The starting design is a 69-residue minibinder with three helices, and it has no clearly defined seat on its target, a DUF1857-domain-containing protein from Penicillium. Every structure and outcome here is a computed prediction, with no laboratory measurement behind it.

Target sequence: MSTTNNLAYTAPVNPSHTTPQITASQLWNGLLLKSRSAQTFVGGAILSTTVLDESVNEEGNLVINREVVFRASPEKPVAEKVTAYEPCRVEFEQPNGSLISNVISEGAEGELYLTYAFKWMHLDMSDPEEVKMALEKEKKMAREAVEGSLVAVRKLVEEGKL

Starting binder: SDLSDAELEEVGEDIYEMISVEMPYYGASGLTSEFREDVYKALNSEHGGKLSQESFDELYDEADSMFSN

Modelled complex:
Amino acid sequence: MSTTNNLAYTAPVNPSHTTPQITASQLWNGLLLKSRSAQTFVGGAILSTTVLDESVNEEGNLVINREVVFRASPEKPVAEKVTAYEPCRVEFEQPNGSLISNVISEGAEGELYLTYAFKWMHLDMSDPEEVKMALEKEKKMAREAVEGSLVAVRKLVEEGKL
Amino acid sequence: SDLSDAELEEVGEDIYEMISVEMPYYGASGLTSEFREDVYKALNSEHGGKLSQESFDELYDEADSMFSN
């Protein structure tokens, strides 16, 4: 019996009055850059990303095994297996069974959206009120993760790097 | 704490950022007392040992509460 939080957040990629416009291809390449170099998308809180291995699986999808080092805990790298389902989905698997998905999608009029979806495994949360409080925090974090990624991609596009 | 008000404000912003970045990797269950201690040690070290536990606790509680609104 597992206890999990599941949540997702979606933001428009090119809301009104934002420039430069980001294409689907630029956003995809941005997600691949984030997969190899997470510190590029997050200021000082991530110190480094080490790509331990890259391969192509039996289905032809890129697989990246990486470790991320956080500013708070430089001796505790976080391992993730990243699978890229070109052109629109990247999945990050953690050893504890948690799963994060980054999805590029189109709306009815062709407008681009970025969605992050999360499955968080809870270790010692059985109290319903603690689970509810954790979900509230995780929802705010999901919003900041998506919106922060778009800020980072837009800056890189502006600089000609995507 | 021997830090100026401006330095304490920067510490508070850094705490918020460190929580907001780490939580997407562990969810809220990663916000343990061990994580909190690691944040304190990292920031105190960056500020030359001048960040008191009392000032840090106030700033951490404030930052953490922002994720509950």

Each candidate is compared with the reference, the best design so far. Swaps always refer to the binder, and target residues are identified as such.

Q: After E22Q/Y25Q/D64G, which alters helices 1 and 3, how well is this binder predicted to bind?

A: Probably less well than before. Neither version is placed reliably, so contacts cannot explain the loss.

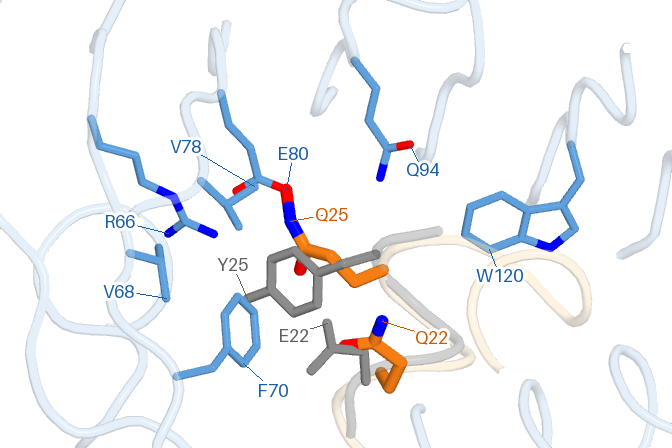
Y25Q and E22Q are shown with target R66, F70, E80 and Q94, with old side chains gray, new ones orange and target residues blue. In every panel, a dashed line is a polar contact in that particular model; only those that persist from model to model count as bonds in the text.

Q: Would the V21N candidate, with a helix 1 valine made polar, bind better or worse than the reference?

A: Worse, by prediction. Its placement stays uncertain, though losing a hydrophobic side chain may matter.

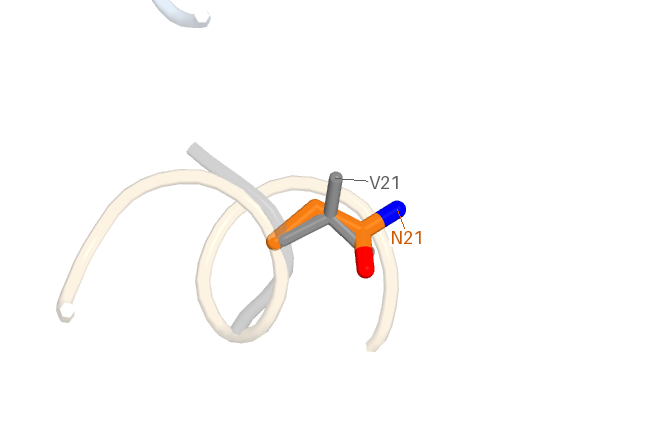
V21N is shown with the old binder laid onto the new pose and no target residue near enough to draw.

Q: Will D14Q/M18E/S68L, in helix 1 and the tail, let the binder engage the target more strongly?

A: No, it is expected to bind less strongly. There is still no dependable interface from which to read a cause.

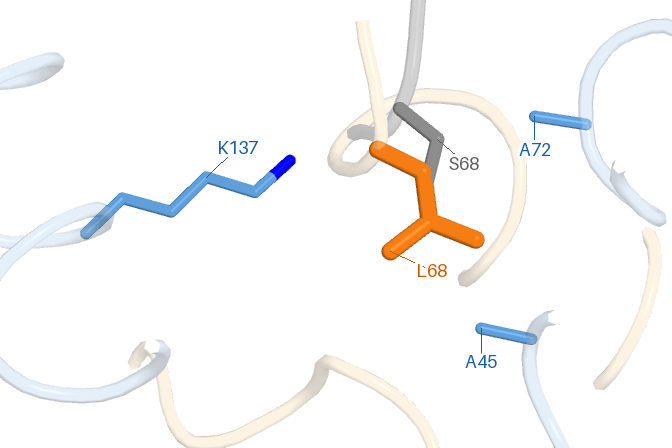
S68L is shown with target A45, A72 and K137, the old binder overlaid on the new pose.

Q: After E34D/D38W/S68A, in helix 2 and the tail, what binding is predicted?

A: Probably weaker than before. The docking remains unsettled, and no single swap can be blamed.

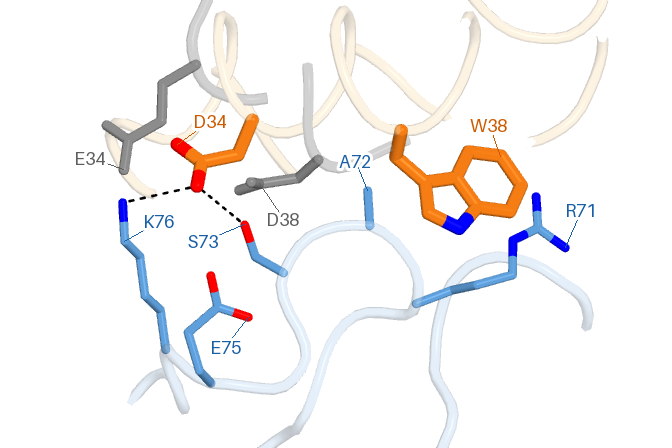
D38W and E34D appear with target R71, A72, S73, E75 and K76.

Q: Would Y26F/L43Y, removing a hydroxyl in helix 1 and adding a ring in helix 2, bind better or worse?

A: Worse than the reference, as modelled. The pose is too uncertain to say why.

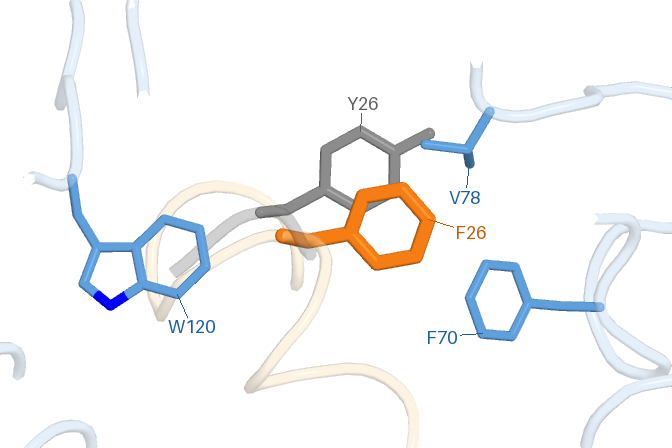
Y26F appears with target F70, V78 and W120.

Q: Will Y26N, trading a ring for a small amide, strengthen engagement?

A: No, predicted binding is about as strong. This candidate does settle into a pose, with N26 grazing target V78, Q94 and W120, perhaps too lightly to help. It is not kept.

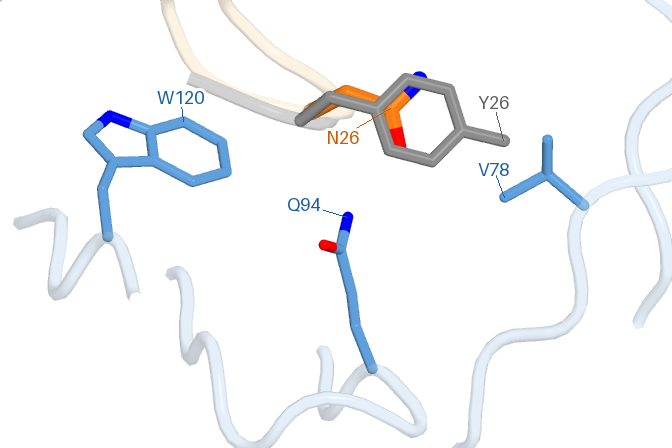
Y26N appears with target V78, Q94 and W120.

Q: After Y25H, which puts a smaller polar ring in helix 1, how well is the binder expected to bind?

A: Probably about as well as before. Histidine may be a passable substitute for tyrosine, but no reliable contacts confirm this.

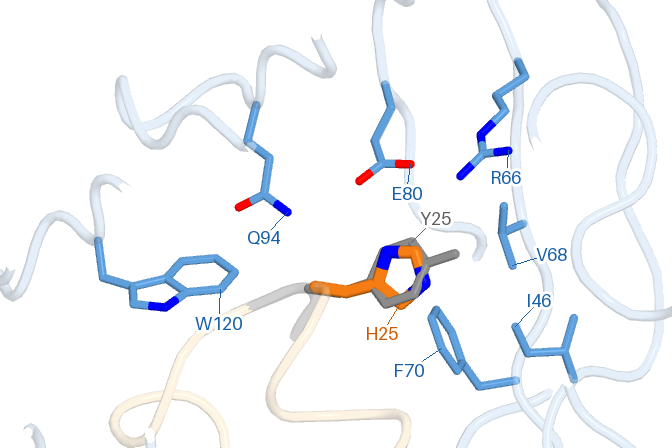
Y25H is shown among target residues including R66, F70 and E80.

Q: Would L43N, making a helix 2 leucine polar, bind better or worse than the reference?

A: Neither; the prediction is about the same. The pose is still unresolved, and the leucine seems dispensable at this stage.

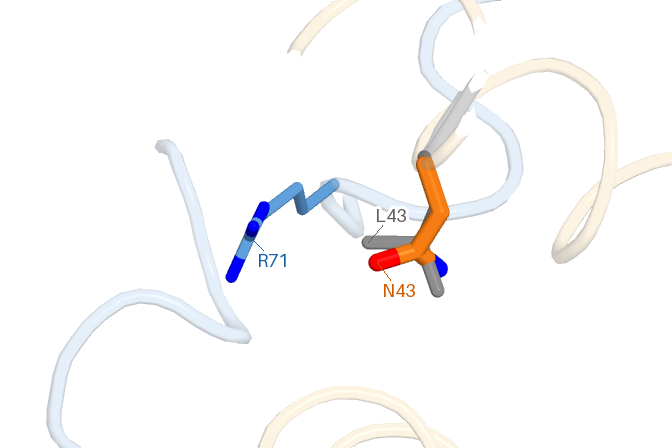
L43N appears with target R71.

Q: Will Y25H/D64S, pairing that histidine with the loss of a helix 3 charge, strengthen engagement?

A: No, computed binding is weaker. Since Y25H alone changes little, suspicion falls on D64S or the pairing, though there is no trustworthy pose to check.

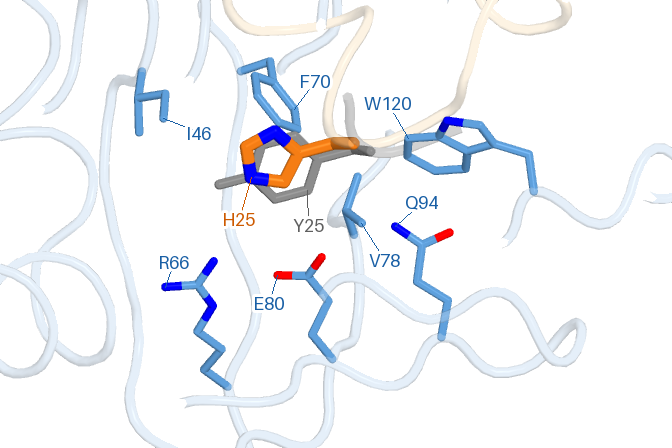
Y25H is shown with target residues including I46, R66, F70 and Q94.

Q: After S20F/Y26N/E62R, in helices 1 and 3 of the starting design, what binding is predicted?

A: Probably better than before, and this becomes the reference. In a now defined pose, F20 rests against target M141, E144 and A145. N26 only brushes target Q94, W120 and H122, and R62 has no lasting partner. A hydrophobic residue meeting the target helix plausibly helps, but S20F is not tested alone.

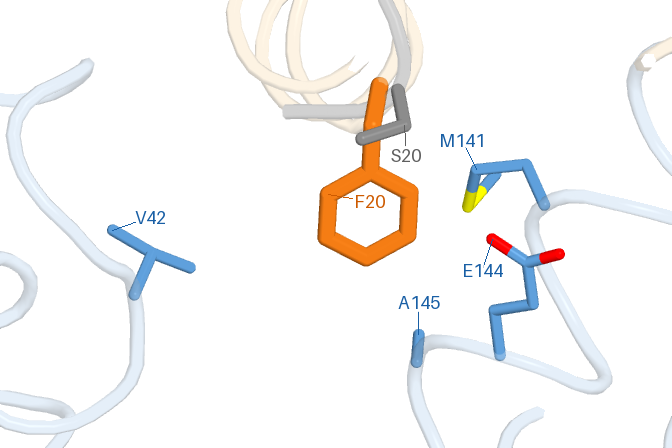
S20F appears with target V42, M141, E144 and A145.

Q: Binder Y25 lies against target F70, V78 and E80, and hydrogen-bonds to target R66 and, through its backbone, Q94. Would Y25S bind better or worse?

A: Worse, according to the prediction. Of those partners, S25 keeps only target F70. Serine has a hydroxyl too, but likely lacks the reach and flat surface to span this patch.

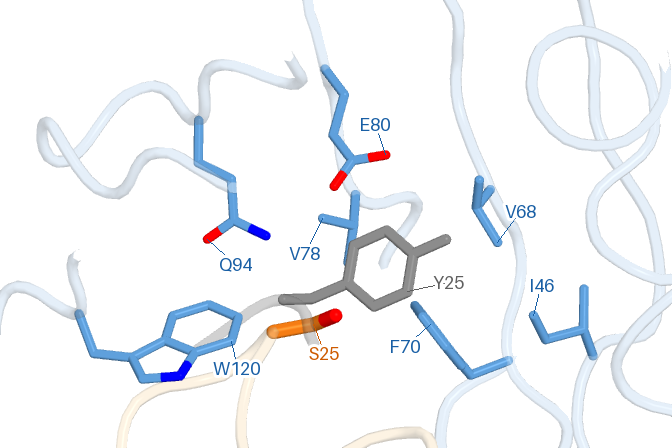
Y25S is shown with target residues including F70, V78, E80 and Q94.

Q: Binder V21 contacts target V42, A45, I46 and F70; M23 meets target K137 and M141; and loop residue S29 hydrogen-bonds to target H122 and touches M125. Will V21F/M23Y/S29W strengthen engagement?

A: No, modelled binding weakens. F21 keeps only target V42 and A45, Y23 meets target E138 and M141, and W29 finds no stable contact. The rings may be too bulky, although their effects cannot be separated.

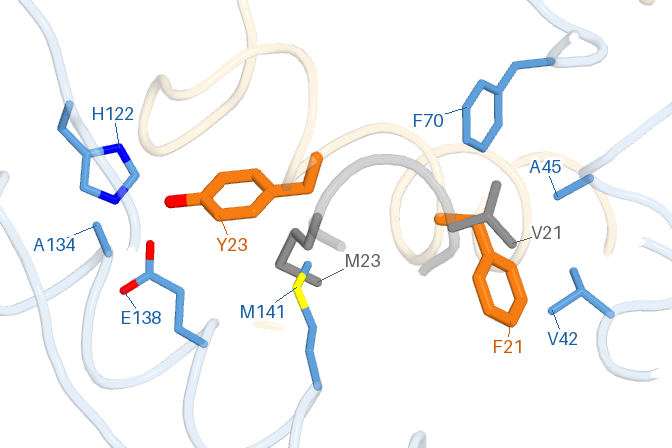
M23Y and V21F appear with target residues including V42, A45, E138 and M141.

Q: In helix 2, binder E34 forms a salt bridge with target K76, and L43 skims target R71. After E34R/L43M, what binding is expected?

A: Probably weaker than before. R34 loses the bridge, while M43 remains a marginal contact. Reversing a charge near a lysine is the likelier cost.

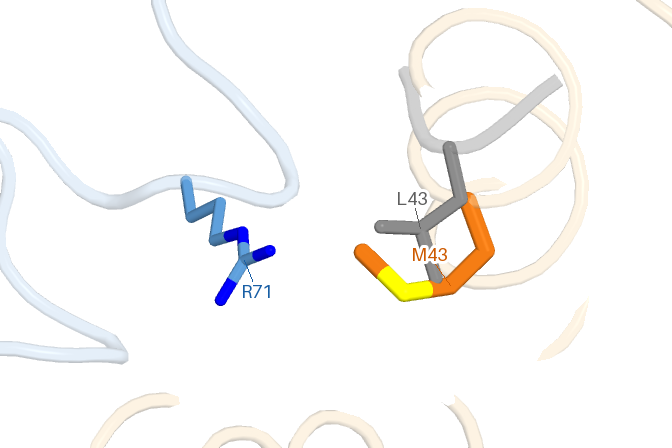
L43M appears with target R71.

Q: Binder Y25 spans the target patch around R66 and F70, while A42 in helix 2 grazes target R71 and A72. Would Y25L/A42I bind better or worse?

A: Predicted binding is worse, and the binder no longer has a definite placement. Losing tyrosine's ring and hydroxyl would fit the Y25S result, but A42I may contribute.

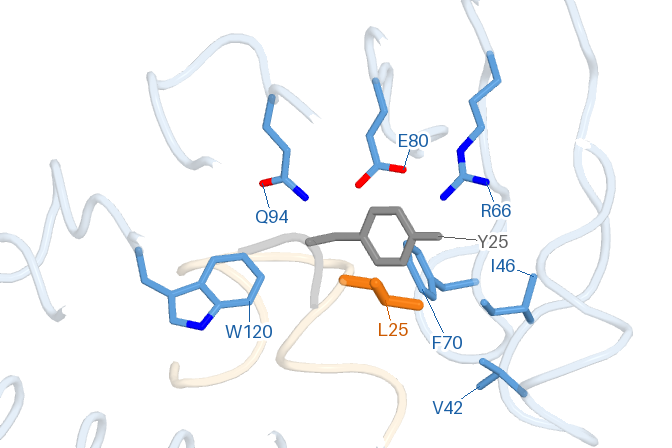
Y25L is shown with target residues including R66, F70, E80 and Q94.

Q: Binder F20 rests on target M141, E144 and A145, and N26 brushes target Q94, W120 and H122. Will F20L/N26Y strengthen engagement?

A: Yes, predicted binding is far stronger, and both swaps carry forward. L20 contacts target K140, M141 and E144, and the restored Y26 hydrogen-bonds to target S73. Binder E22 gains target A45, F70 and R71, although Y25 loses its bond to target R66. Leucine may let helix 1 settle more comfortably, but neither swap is isolated here.

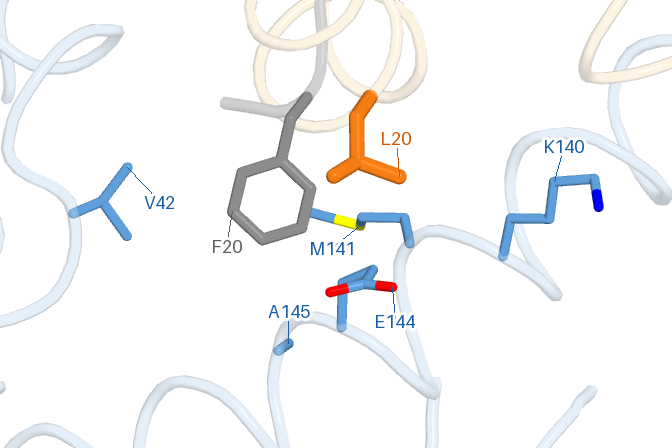
F20L appears with target V42, K140, M141, E144 and A145.

Q: Binder P24, in helix 1, sits against target W120, E138 and M141. After P24Y, how well is the binder predicted to bind?

A: Probably far better than before, making this the reference. The pose shifts, and Y24 nestles among target I100, Y116, F118, M141 and A145, hydrogen-bonding to target K34 and, through its backbone, W120. Binder Y25 also regains target R66. Tyrosine appears to fill a largely hydrophobic pocket beyond proline's reach while finding a polar partner there. Removing proline may also relax the helix.

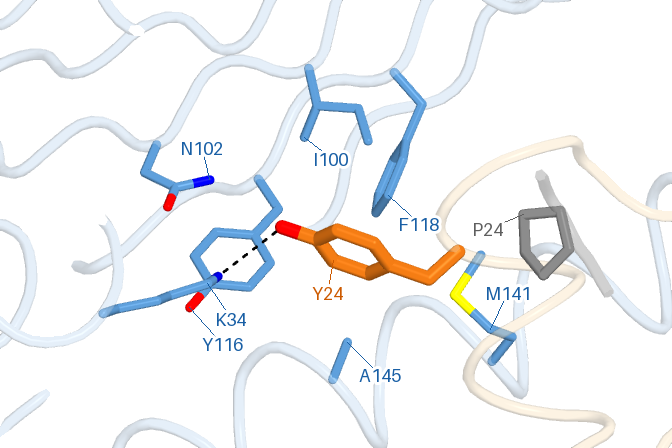
P24Y is shown with target K34, I100, Y116, F118 and M141, the old binder overlaid on the new pose.

Q: Binder M18 contacts target A45, R71 and A72; V21 covers target V42, A45, I46 and F70; and S68 skims target E136 and K137. Would M18L/V21R/S68D bind better or worse?

A: Worse, as computed, even though D68 forms a salt bridge with target K137. L18 loses target A72, while R21 keeps valine's partners. Placing a charge on that hydrophobic patch is a plausible penalty, though not an isolated one.

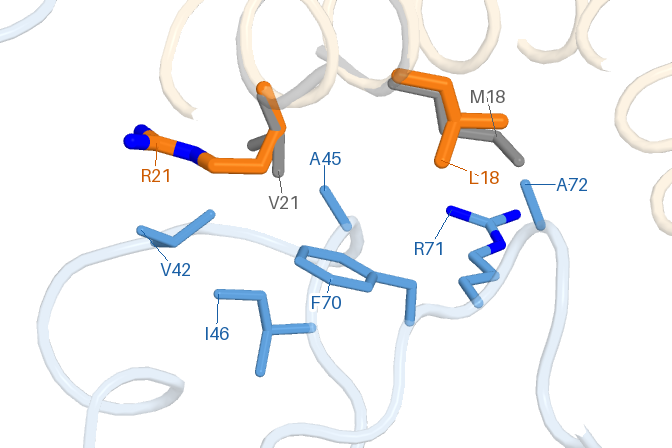
V21R and M18L appear with target V42, A45, I46, F70, R71 and A72.

Q: Binder M23 meets target K137 and M141, Y26 lightly touches the target around W120 and H122, and D38 rests on target A72. Will M23I/Y26N/D38S strengthen engagement?

A: No, expected binding is about as strong, so the reference stays. I23 meets target E138 and M141, the N26 backbone hydrogen-bonds to target H122, and S38 hardly reaches target A72. Small gains and losses may cancel.

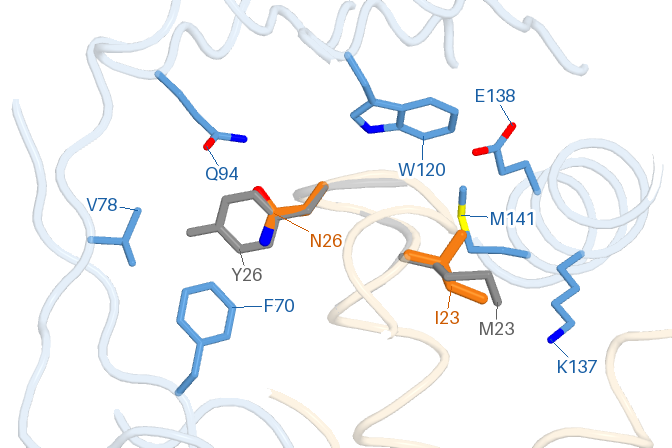
M23I and Y26N appear with target residues including W120, K137, E138 and M141.

Q: Binder F35 and D38 both lean on target A72, and D64 forms a salt bridge with target K137. After F35L/D38S/D64P, what binding is predicted?

A: Probably far weaker than before. L35 and S38 only graze target A72, and P64 loses the bridge and may distort helix 3. D38S is tolerated in the previous candidate, which points toward the other two swaps without separating them.

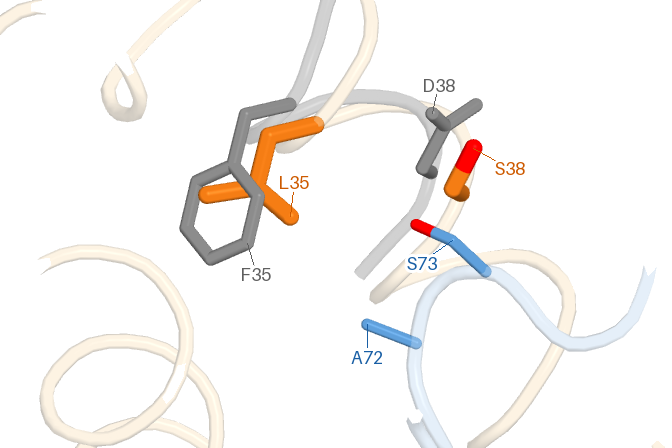
D38S and F35L appear with target A72 and S73.

The best design overall is the P24Y candidate, which carries S20L/P24Y/E62R relative to the start. It is predicted to bind far better than the starting design, with a confidently modelled interface.

Final binder: SDLSDAELEEVGEDIYEMILVEMYYYGASGLTSEFREDVYKALNSEHGGKLSQESFDELYDRADSMFSN

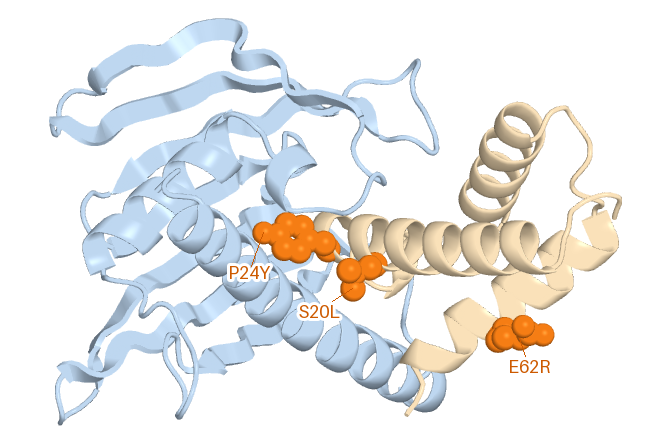
The final complex shows the target in pale blue and the binder in pale orange, with side chains that differ from the start as orange spheres.

The predictions favor an interface carried by binder helix 1 and its adjacent tyrosines. Y24 fills the pocket lined by target I100, Y116 and F118 and bonds to target K34, while Y25 covers target F70 and bonds to target R66. Beside them, the favored side chains are hydrophobic and modest in size: leucine at 20 and methionine or perhaps isoleucine at 23 against target M141, and valine at 21 against target V42, A45 and I46.

Around that core, binder M18 and F35 meet target A72, and acidic residues pair with basic ones: binder D14 and E46 with target R71, and binder D64 with target K137. Binder position 26 seems to accept tyrosine or asparagine, and R62 has no evident role. The predictions argue most directly against losing the ring at 25 or making 21 polar. With less certainty, because the swaps come in groups, they also disfavor bulky rings at 21 and 29, a positive charge at 34 and proline at 64.